# Reshaping a nanobody against a DUF192 protein

The target was a DUF192 domain-containing protein from Acidimicrobiales, possibly a single domain of it. The binding site spanned several strands, nearby loops and both ends of the chain.

Target sequence: MALVPWLVRNGDVLASVETAATHRERRRGLIGRDPLDGVLRMRARSVHTFGMRVPIDVVTCVPTGASGYRVARVLTVVPRRVTRPSLTASVVFEAEAGSFRRWDVRAGDRLEVRGDD

Starting nanobody: QVQLQESGGGLVQPGGSLRLSCAASGFTFSINIMGWFRQAPGKEREFVAASVTITGSTNYADSVKGRFTISTDNAKNTVYLQMNSLNSGDTAVYYCAAYIFVYRNGKLEEGFKYWGQGTQVTVSS

Co-folded model of the target and the binder:
Amino acid sequence: MALVPWLVRNGDVLASVETAATHRERRRGLIGRDPLDGVLRMRARSVHTFGMRVPIDVVTCVPTGASGYRVARVLTVVPRRVTRPSLTASVVFEAEAGSFRRWDVRAGDRLEVRGDD
Amino acid sequence: QVQLQESGGGLVQPGGSLRLSCAASGFTFSINIMGWFRQAPGKEREFVAASVTITGSTNYADSVKGRFTISTDNAKNTVYLQMNSLNSGDTAVYYCAAYIFVYRNGKLEEGFKYWGQGTQVTVSS
């Protein structure tokens, strides 16, 4: 039975994870998607919001292993913006605006994705 | 002793609604996710919906999005599944499950490790 992977911080599950695996999915991020239940993970050094109608939350991460991450920045990005590219933070998680703040995700936090194939 | 007890199953006409409940008791450790799974005859058990305990974040299988709603009553340690617009493809035994992420006896125990016995939902005219 295939199960959805989960985003975990210090043993606390925060949300389900969907991965944008293709080049098209990474370029689009949350644009044009059906409502996302949890967070969208993608390999990216920068995020844009051209095509979005509402703000989104973005967490940029440095990978620390196959499924581990250290949070570099936590942002709320308004529509029609692009974030500054990072040399070291190569993975991003996108979510509905306010999500990471409500979950108190901060720079320096250690995150894991559990149940990842 | 740990128990998950489902209730609310039954026979319903197509287009109808049904609400399932699952009460959790006996847990001496945190439950990270309360989830619903289902198994139709001759098919593998499949994920339906889940609610993350700490954040309230939810996740739904594509086949039920927009029709099913998971909710919780933390004061009663109870999770609910409201099922609307039911069709014959929803006929199955529905199972409540609890996901743990706990370090015990020198080992990390993680996953949907606790399951109820199931409640039958049948959609037929």
């Amino acid at each position: 039975m295939a199960l959805v992977p989960w985003l975990v911080r210090n043993g606390d599950v925060l949300a389900s994870v969907e991965t944008a695996a293709t080049h098209r999915e990474r370029r689009r991020g949350l644009i044009g998607r059906d409502p996302l239940d949890g967070v969208l993970r993608m390999r990216a050094r920068s995020v844009h919001t051209f095509g979005m109608r509402v703000p989104i939350d973005v967490v940029t991460c440095v990978p620390t292993g196959a499924s581990g991450y250290r949070v570099a920045r936590v942002l709320t990005v308004v529509p029609r913006r692009v974030t500054r590219p990072s040399l070291t933070a190569s993975v991003v998680f996108e979510a509905e605006a306010g999500s990471f703040r409500r979950w108190d995700v901060r720079a320096g936090d250690r995150l894991e994705v559990r149940g990842d194939d | 002793q740990v128990q998950l007890q489902e209730s609310g199953g039954g026979l319903v006409q197509p287009g109808g609604s049904l609400r399932l409940s699952c009460a959790a008791s006996g847990f001496t450790f945190s439950i990270n996710i309360m989830g619903w799974f289902r198994q139709a005859p001759g098919k593998e058990r499949e994920f339906v919906a889940a609610s993350v305990t700490i954040t309230g974040s939810t996740n739904y299988a594509d086949s039920v999005k927009g029709r099913f709603t998971i909710s919780t009553d933390n004061a009663k340690n109870t999770v609910y599944l409201q099922m609307n617009s039911l069709n014959s493809g929803d006929t199955a035994v529905y199972y409540c499950a609890a996901y743990i992420f706990v370090y015990r006896n020198g080992k990390l125990e993680e996953g949907f490790k606790y399951w109820g016995q199931g409640t039958q939902v049948t959609v037929s005219s």

Residues are numbered sequentially along each chain, not by an antibody scheme. All structures, and all verdicts on binding, were computed rather than measured. Each candidate carried one or more swaps in the nanobody and was compared with the template, the best design up to that point.

## 1. I33T, T58V and E110L

In the binder, I33 of CDR1 rested on the target's W6 and V13, T58 of CDR2 grazed target S16 and D37, and E110 of CDR3 formed a salt bridge with target R114. With all three swapped, the candidate was far inferior by the score. No reliable binding pose emerged. Threonine offers less hydrophobic surface than isoleucine, and leucine cannot form a salt bridge, but the effects could not be separated.

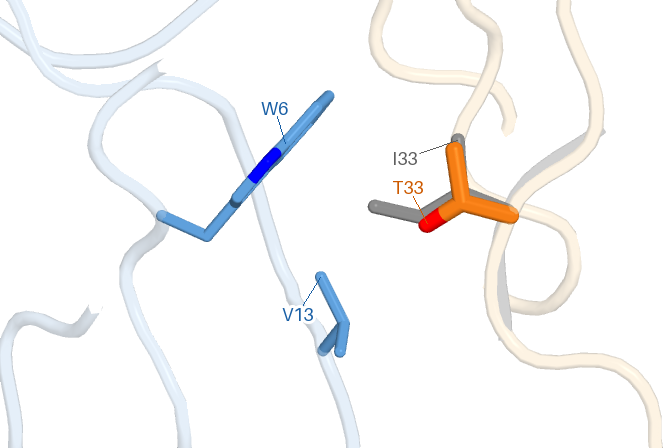
I33T beside target W6 and V13, with the old side chain gray, the new one orange and target residues blue. Throughout, dashed lines are the polar contacts of just the one model drawn; a bond that most other predictions lack is treated as absent in the text.

## 2. F112L

The binder's F112, in CDR3, lay against the target's L3. Leucine in its place scored far below the template, and the complex could not be modelled with confidence. Since both residues are hydrophobic, the ring's size or flat shape probably mattered, either for meeting the target or for supporting CDR3.

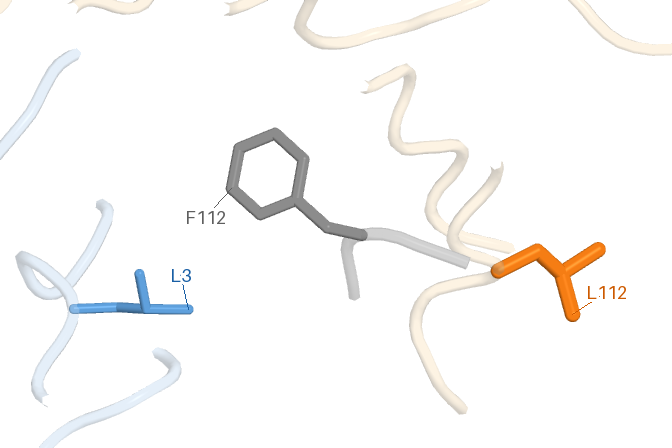
F112L near target L3, overlaid on the template's pose.

## 3. T55E

T55, in the binder's CDR2, hydrogen-bonded to the backbone of target L14 and touched both L14 and W103. The glutamate candidate proved far inferior, with no dependable placement on the target. A short hydroxyl side chain can donate a hydrogen bond in a snug space, whereas a longer, charged carboxylate probably suited these hydrophobic neighbors poorly.

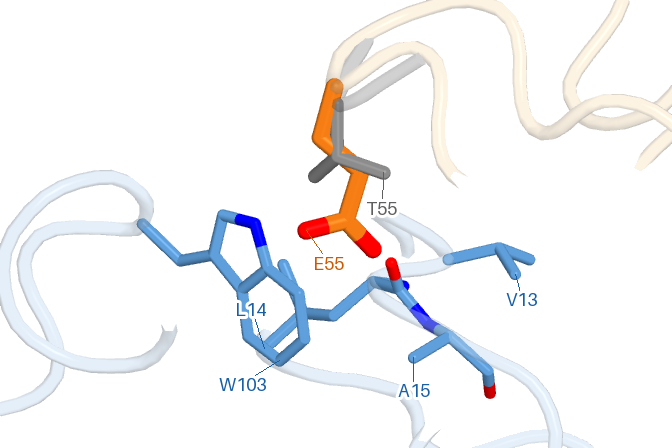
T55E among target V13, L14, A15 and W103, overlaid on the template's pose.

## 4. I54H, N59Y and E110L

In CDR2, the binder's I54 leaned on target D12, while N59 hydrogen-bonded to target S16 and touched D37. The third swap removed E110's salt bridge to target R114. By the score, this combination was far inferior. Its pose was too uncertain to interpret. Two new rings might have crowded the CDR2 surface, though no single swap could be blamed.

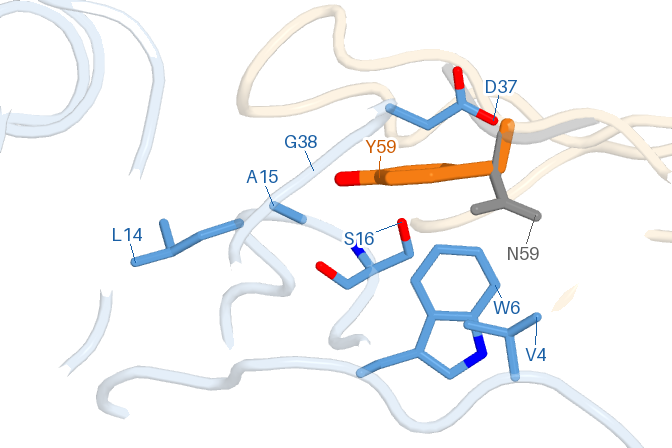
N59Y near target V4, W6, S16 and D37, overlaid on the template's pose.

## 5. T58K, N59R and E110Q

These swaps replaced the binder's T58, which only brushed the target, N59, which bonded to target S16, and E110, the partner of target R114. The candidate was far superior by the score and became the template.

R59 kept the hydrogen bond to S16 and the contact with D37, while also reaching the target's V4 and bonding to the backbone of V17. K58 stayed peripheral, and Q110 touched R114 without a salt bridge. Arginine's reach and multiple hydrogen-bond donors offered a plausible explanation, as did added positive charge near acidic D37, but the three swaps shared the credit.

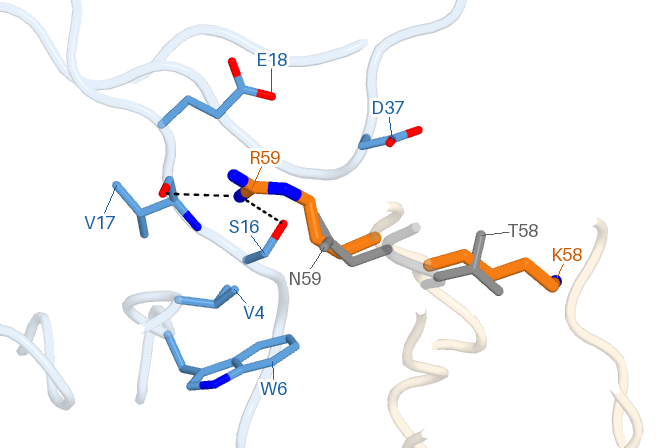
N59R and T58K near target V4, S16, V17 and D37.

## 6. I33T, R59N and F101L

The binder's I33 covered target W6 and V13, R59 spanned target V4, S16, V17 and D37, and F101 in CDR3 sat against target V8, G11 and R114. Shrinking all three gave a far inferior score and no trustworthy pose. Each of three separate patches had probably lost some coverage.

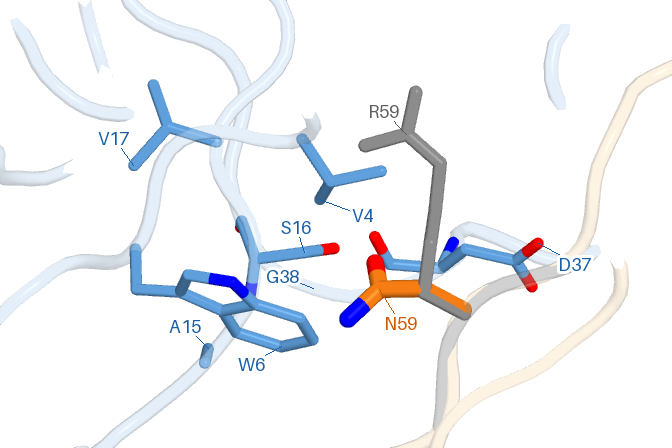
R59N near target V4, S16, V17 and D37, overlaid on the template's pose.

## 7. I54L, R59A and L108A

Here the swaps fell on the binder's I54, next to target D12, on the far-reaching R59, and on L108 of CDR3, which skimmed target R114. The result was inferior to the template.

L54 still met D12, and A108 remained marginal. A59 lost arginine's hydrogen bonds and made only faint contact, while the binder's K65 lost its salt bridge to target D37. New hydrogen bonds from binder S57 and Q110 apparently did not compensate. Removing arginine was the likeliest cause, although it was not tested alone.

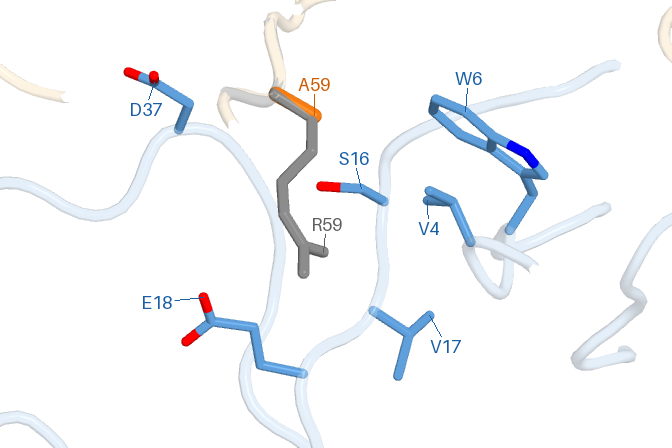
R59A near target V4, W6, S16, V17 and D37.

## 8. I33G

This swap removed the side chain with which the binder's I33 met the target's W6 and V13. The score fell far below the template's, and no convincing pose was found. Glycine probably left the hydrophobic patch uncovered and may also have loosened CDR1.

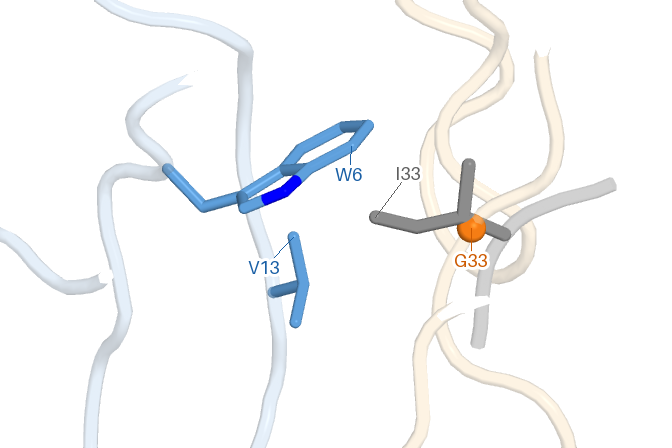
I33G beside target W6 and V13.

## 9. S57D, K58L and R59K

Three consecutive CDR2 residues changed: S57, which touched target A15, the peripheral K58, and R59, with its bonds to target S16 and V17. The score rated this candidate inferior.

D57 still touched A15, and L58 stayed at the margin. K59 reached V4, S16 and D37 but made neither of arginine's hydrogen bonds, suggesting that positive charge alone was insufficient. Placing aspartate near the target's D37 may also have cost something.

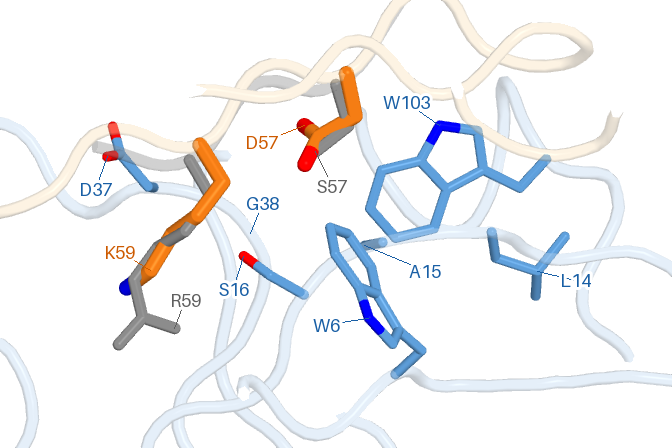
R59K and S57D near target A15, S16 and D37.

## 10. T55W

Tryptophan replaced the binder's T55, which bonded to the backbone of target L14 and nestled against W103. This candidate, too, was inferior by the score.

W55 touched the target's D12, L14, R102 and W103, with hydrogen bonds to D12 and R102, but the bond to L14 disappeared. Elsewhere, binder I54 lost contact with D12, and binder R59 and Y60 let go of D37, which bonded to S57 and K58 instead. The bulky ring apparently won its contacts by disturbing the rest of CDR2.

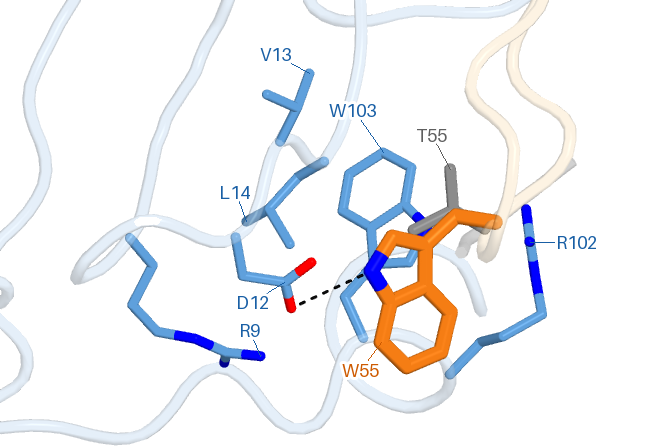
T55W among target D12, L14, R102 and W103.

## 11. I33Y, S57D and F101G

The binder's I33 lay on target W6 and V13, S57 on target A15, and F101 on target V8, G11 and R114. Swapping them together produced a far inferior candidate whose position on the target was unresolved. Tyrosine may have overfilled one hydrophobic patch while glycine emptied another, and the aspartate's share was unknown.

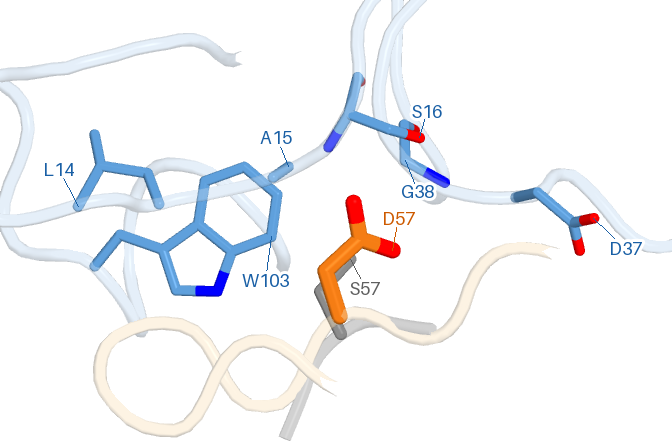
S57D near target A15, S16 and D37, overlaid on the template's pose.

## 12. V52L

V52, in the binder's CDR2, fitted against the target's W6, V13 and L14. Leucine added just one carbon, and the candidate was far inferior by the score.

L52 kept those contacts and added target A15, while binder F112 gained contact with W6. However, binder S57 lost A15, and R59 lost its bond to target V17. The longer side chain may have displaced its neighbors in a tight space, but these modest shifts did not explain so large a drop.

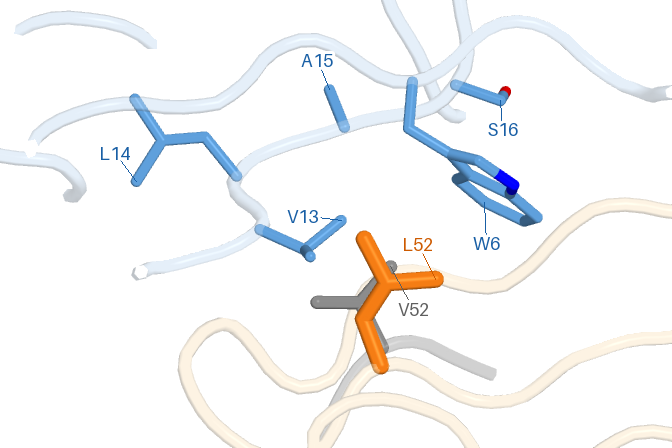
V52L against target W6, V13, L14 and A15.

## 13. Q110Y

The binder's Q110 touched only R114, near the target's C-terminus. With tyrosine there, the candidate was superior by the score and took over as the template.

Y110 hydrogen-bonded to R114 and lay along the target's tail from R114 to D117, with its backbone bonding to D117. The binder also gained hydrogen bonds from Y99 to the backbone of target G115 and from S57 to that of D37, plus contact between F112 and target W6. The broad ring probably gave the tail a surface to settle against.

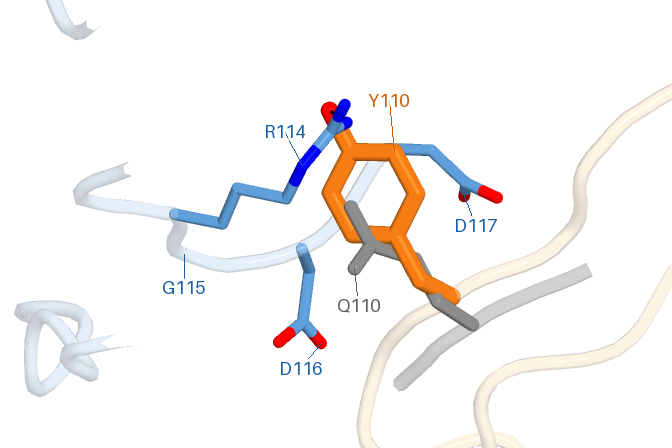
Q110Y beside target R114, G115, D116 and D117.

## 14. Y110F

This swap removed the hydroxyl from the binder's Y110, which hydrogen-bonded to target R114. The score was essentially unchanged, and the template kept its tyrosine. F110 lost that bond but retained the contacts along the tail and the backbone bonds to D117. The ring therefore seemed to matter more than the hydroxyl.

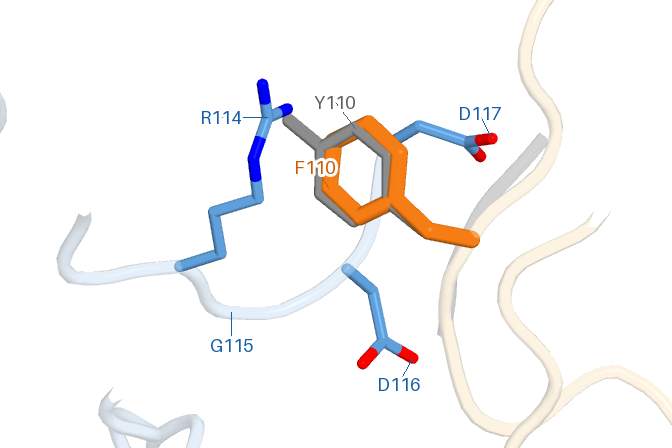
Y110F beside target R114, G115, D116 and D117.

## 15. T55K, R59N and F101M

In this template, binder T55 bonded to target L14. R59 bonded to target S16 and touched V4 and D37, though it no longer bonded to V17, and F101 covered target V8, G11 and R114. The triple swap scored far lower and yielded no credible pose. Lysine's length, asparagine's short reach and methionine's lack of a ring could each have contributed.

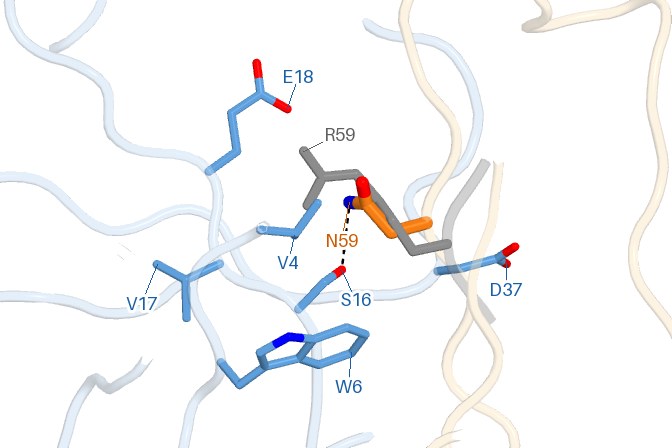
R59N near target V4, S16, V17 and D37.

## 16. R59Q

Only the binder's R59 changed, the residue that linked target V4, S16 and D37. Glutamine left the candidate far inferior to the template.

Q59 kept the hydrogen bond to S16 but lost V4 and D37. The binder's framework suffered too: E44 lost its bond to target M1, F47 its contact with V4, and Y60 its bond to D37, although F37 gained contact with target L3. This single swap suggested that arginine's length and charged tip helped seat the surrounding interface.

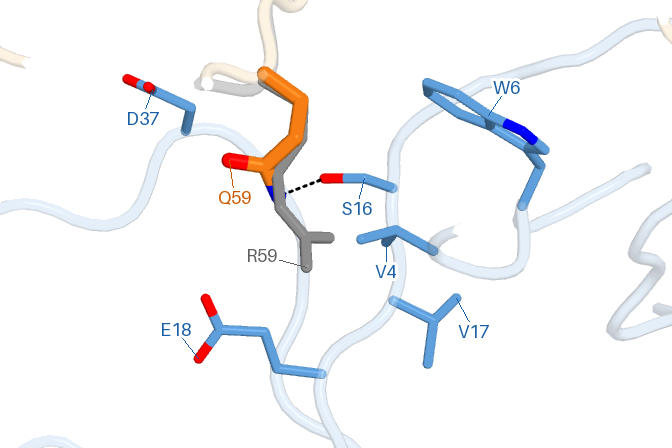
R59Q near target V4, S16, V17 and D37.

## 17. F101A, L108F and Y110P

All three swaps lay in CDR3, where F101 covered target V8, G11 and R114, L108 made only glancing contact, and Y110 supported the target's tail. By the score, the candidate was inferior.

A101 kept only a backbone bond to R114, F108 found no lasting partner, and P110 touched R114 alone. The binder's Y99, F112 and K113 lost their links to target G115, D116 and D117, respectively. Losing two rings probably loosened the tail, and proline also lacks a backbone NH to donate.

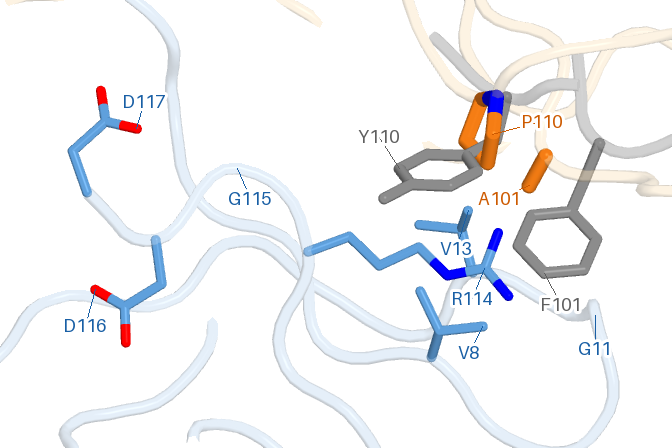
Y110P and F101A near target V8, G11 and R114 through D117.

## The final design

Candidate 13 was the best overall, far superior to the start by the score and with a confidently predicted interface. It carried T58K, N59R and E110Y, the last reached by way of glutamine.

Final nanobody: QVQLQESGGGLVQPGGSLRLSCAASGFTFSINIMGWFRQAPGKEREFVAASVTITGSKRYADSVKGRFTISTDNAKNTVYLQMNSLNSGDTAVYYCAAYIFVYRNGKLEYGFKYWGQGTQVTVSS

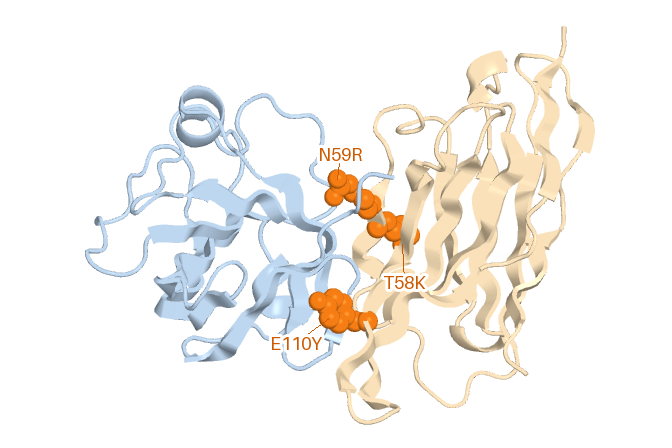
The final complex, with the target pale blue, the binder pale orange and side chains that differ from the start as orange spheres.

## What this target wants from a binder

The predictions favored closely fitted hydrophobic side chains over the target's W6 and V13, namely isoleucine at binder position 33 and valine at 52. They preferred a small hydrogen-bonding threonine at 55, facing target L14, and arginine at 59, spanning target V4, S16 and D37.

In CDR3, they favored tyrosine or phenylalanine at 110 along the target's tail, and phenylalanine at 112. Phenylalanine at 101 also appeared useful, though it was only ever changed alongside other residues. Positions 58 and 108 made little direct contact.

The swaps to avoid, by these predictions, were those that stripped the side chain from 33, enlarged 52, put bulk or charge at 55, replaced arginine at 59 or removed the ring at 112. Extra contacts at one position did not guarantee stronger predicted binding when neighboring residues lost theirs.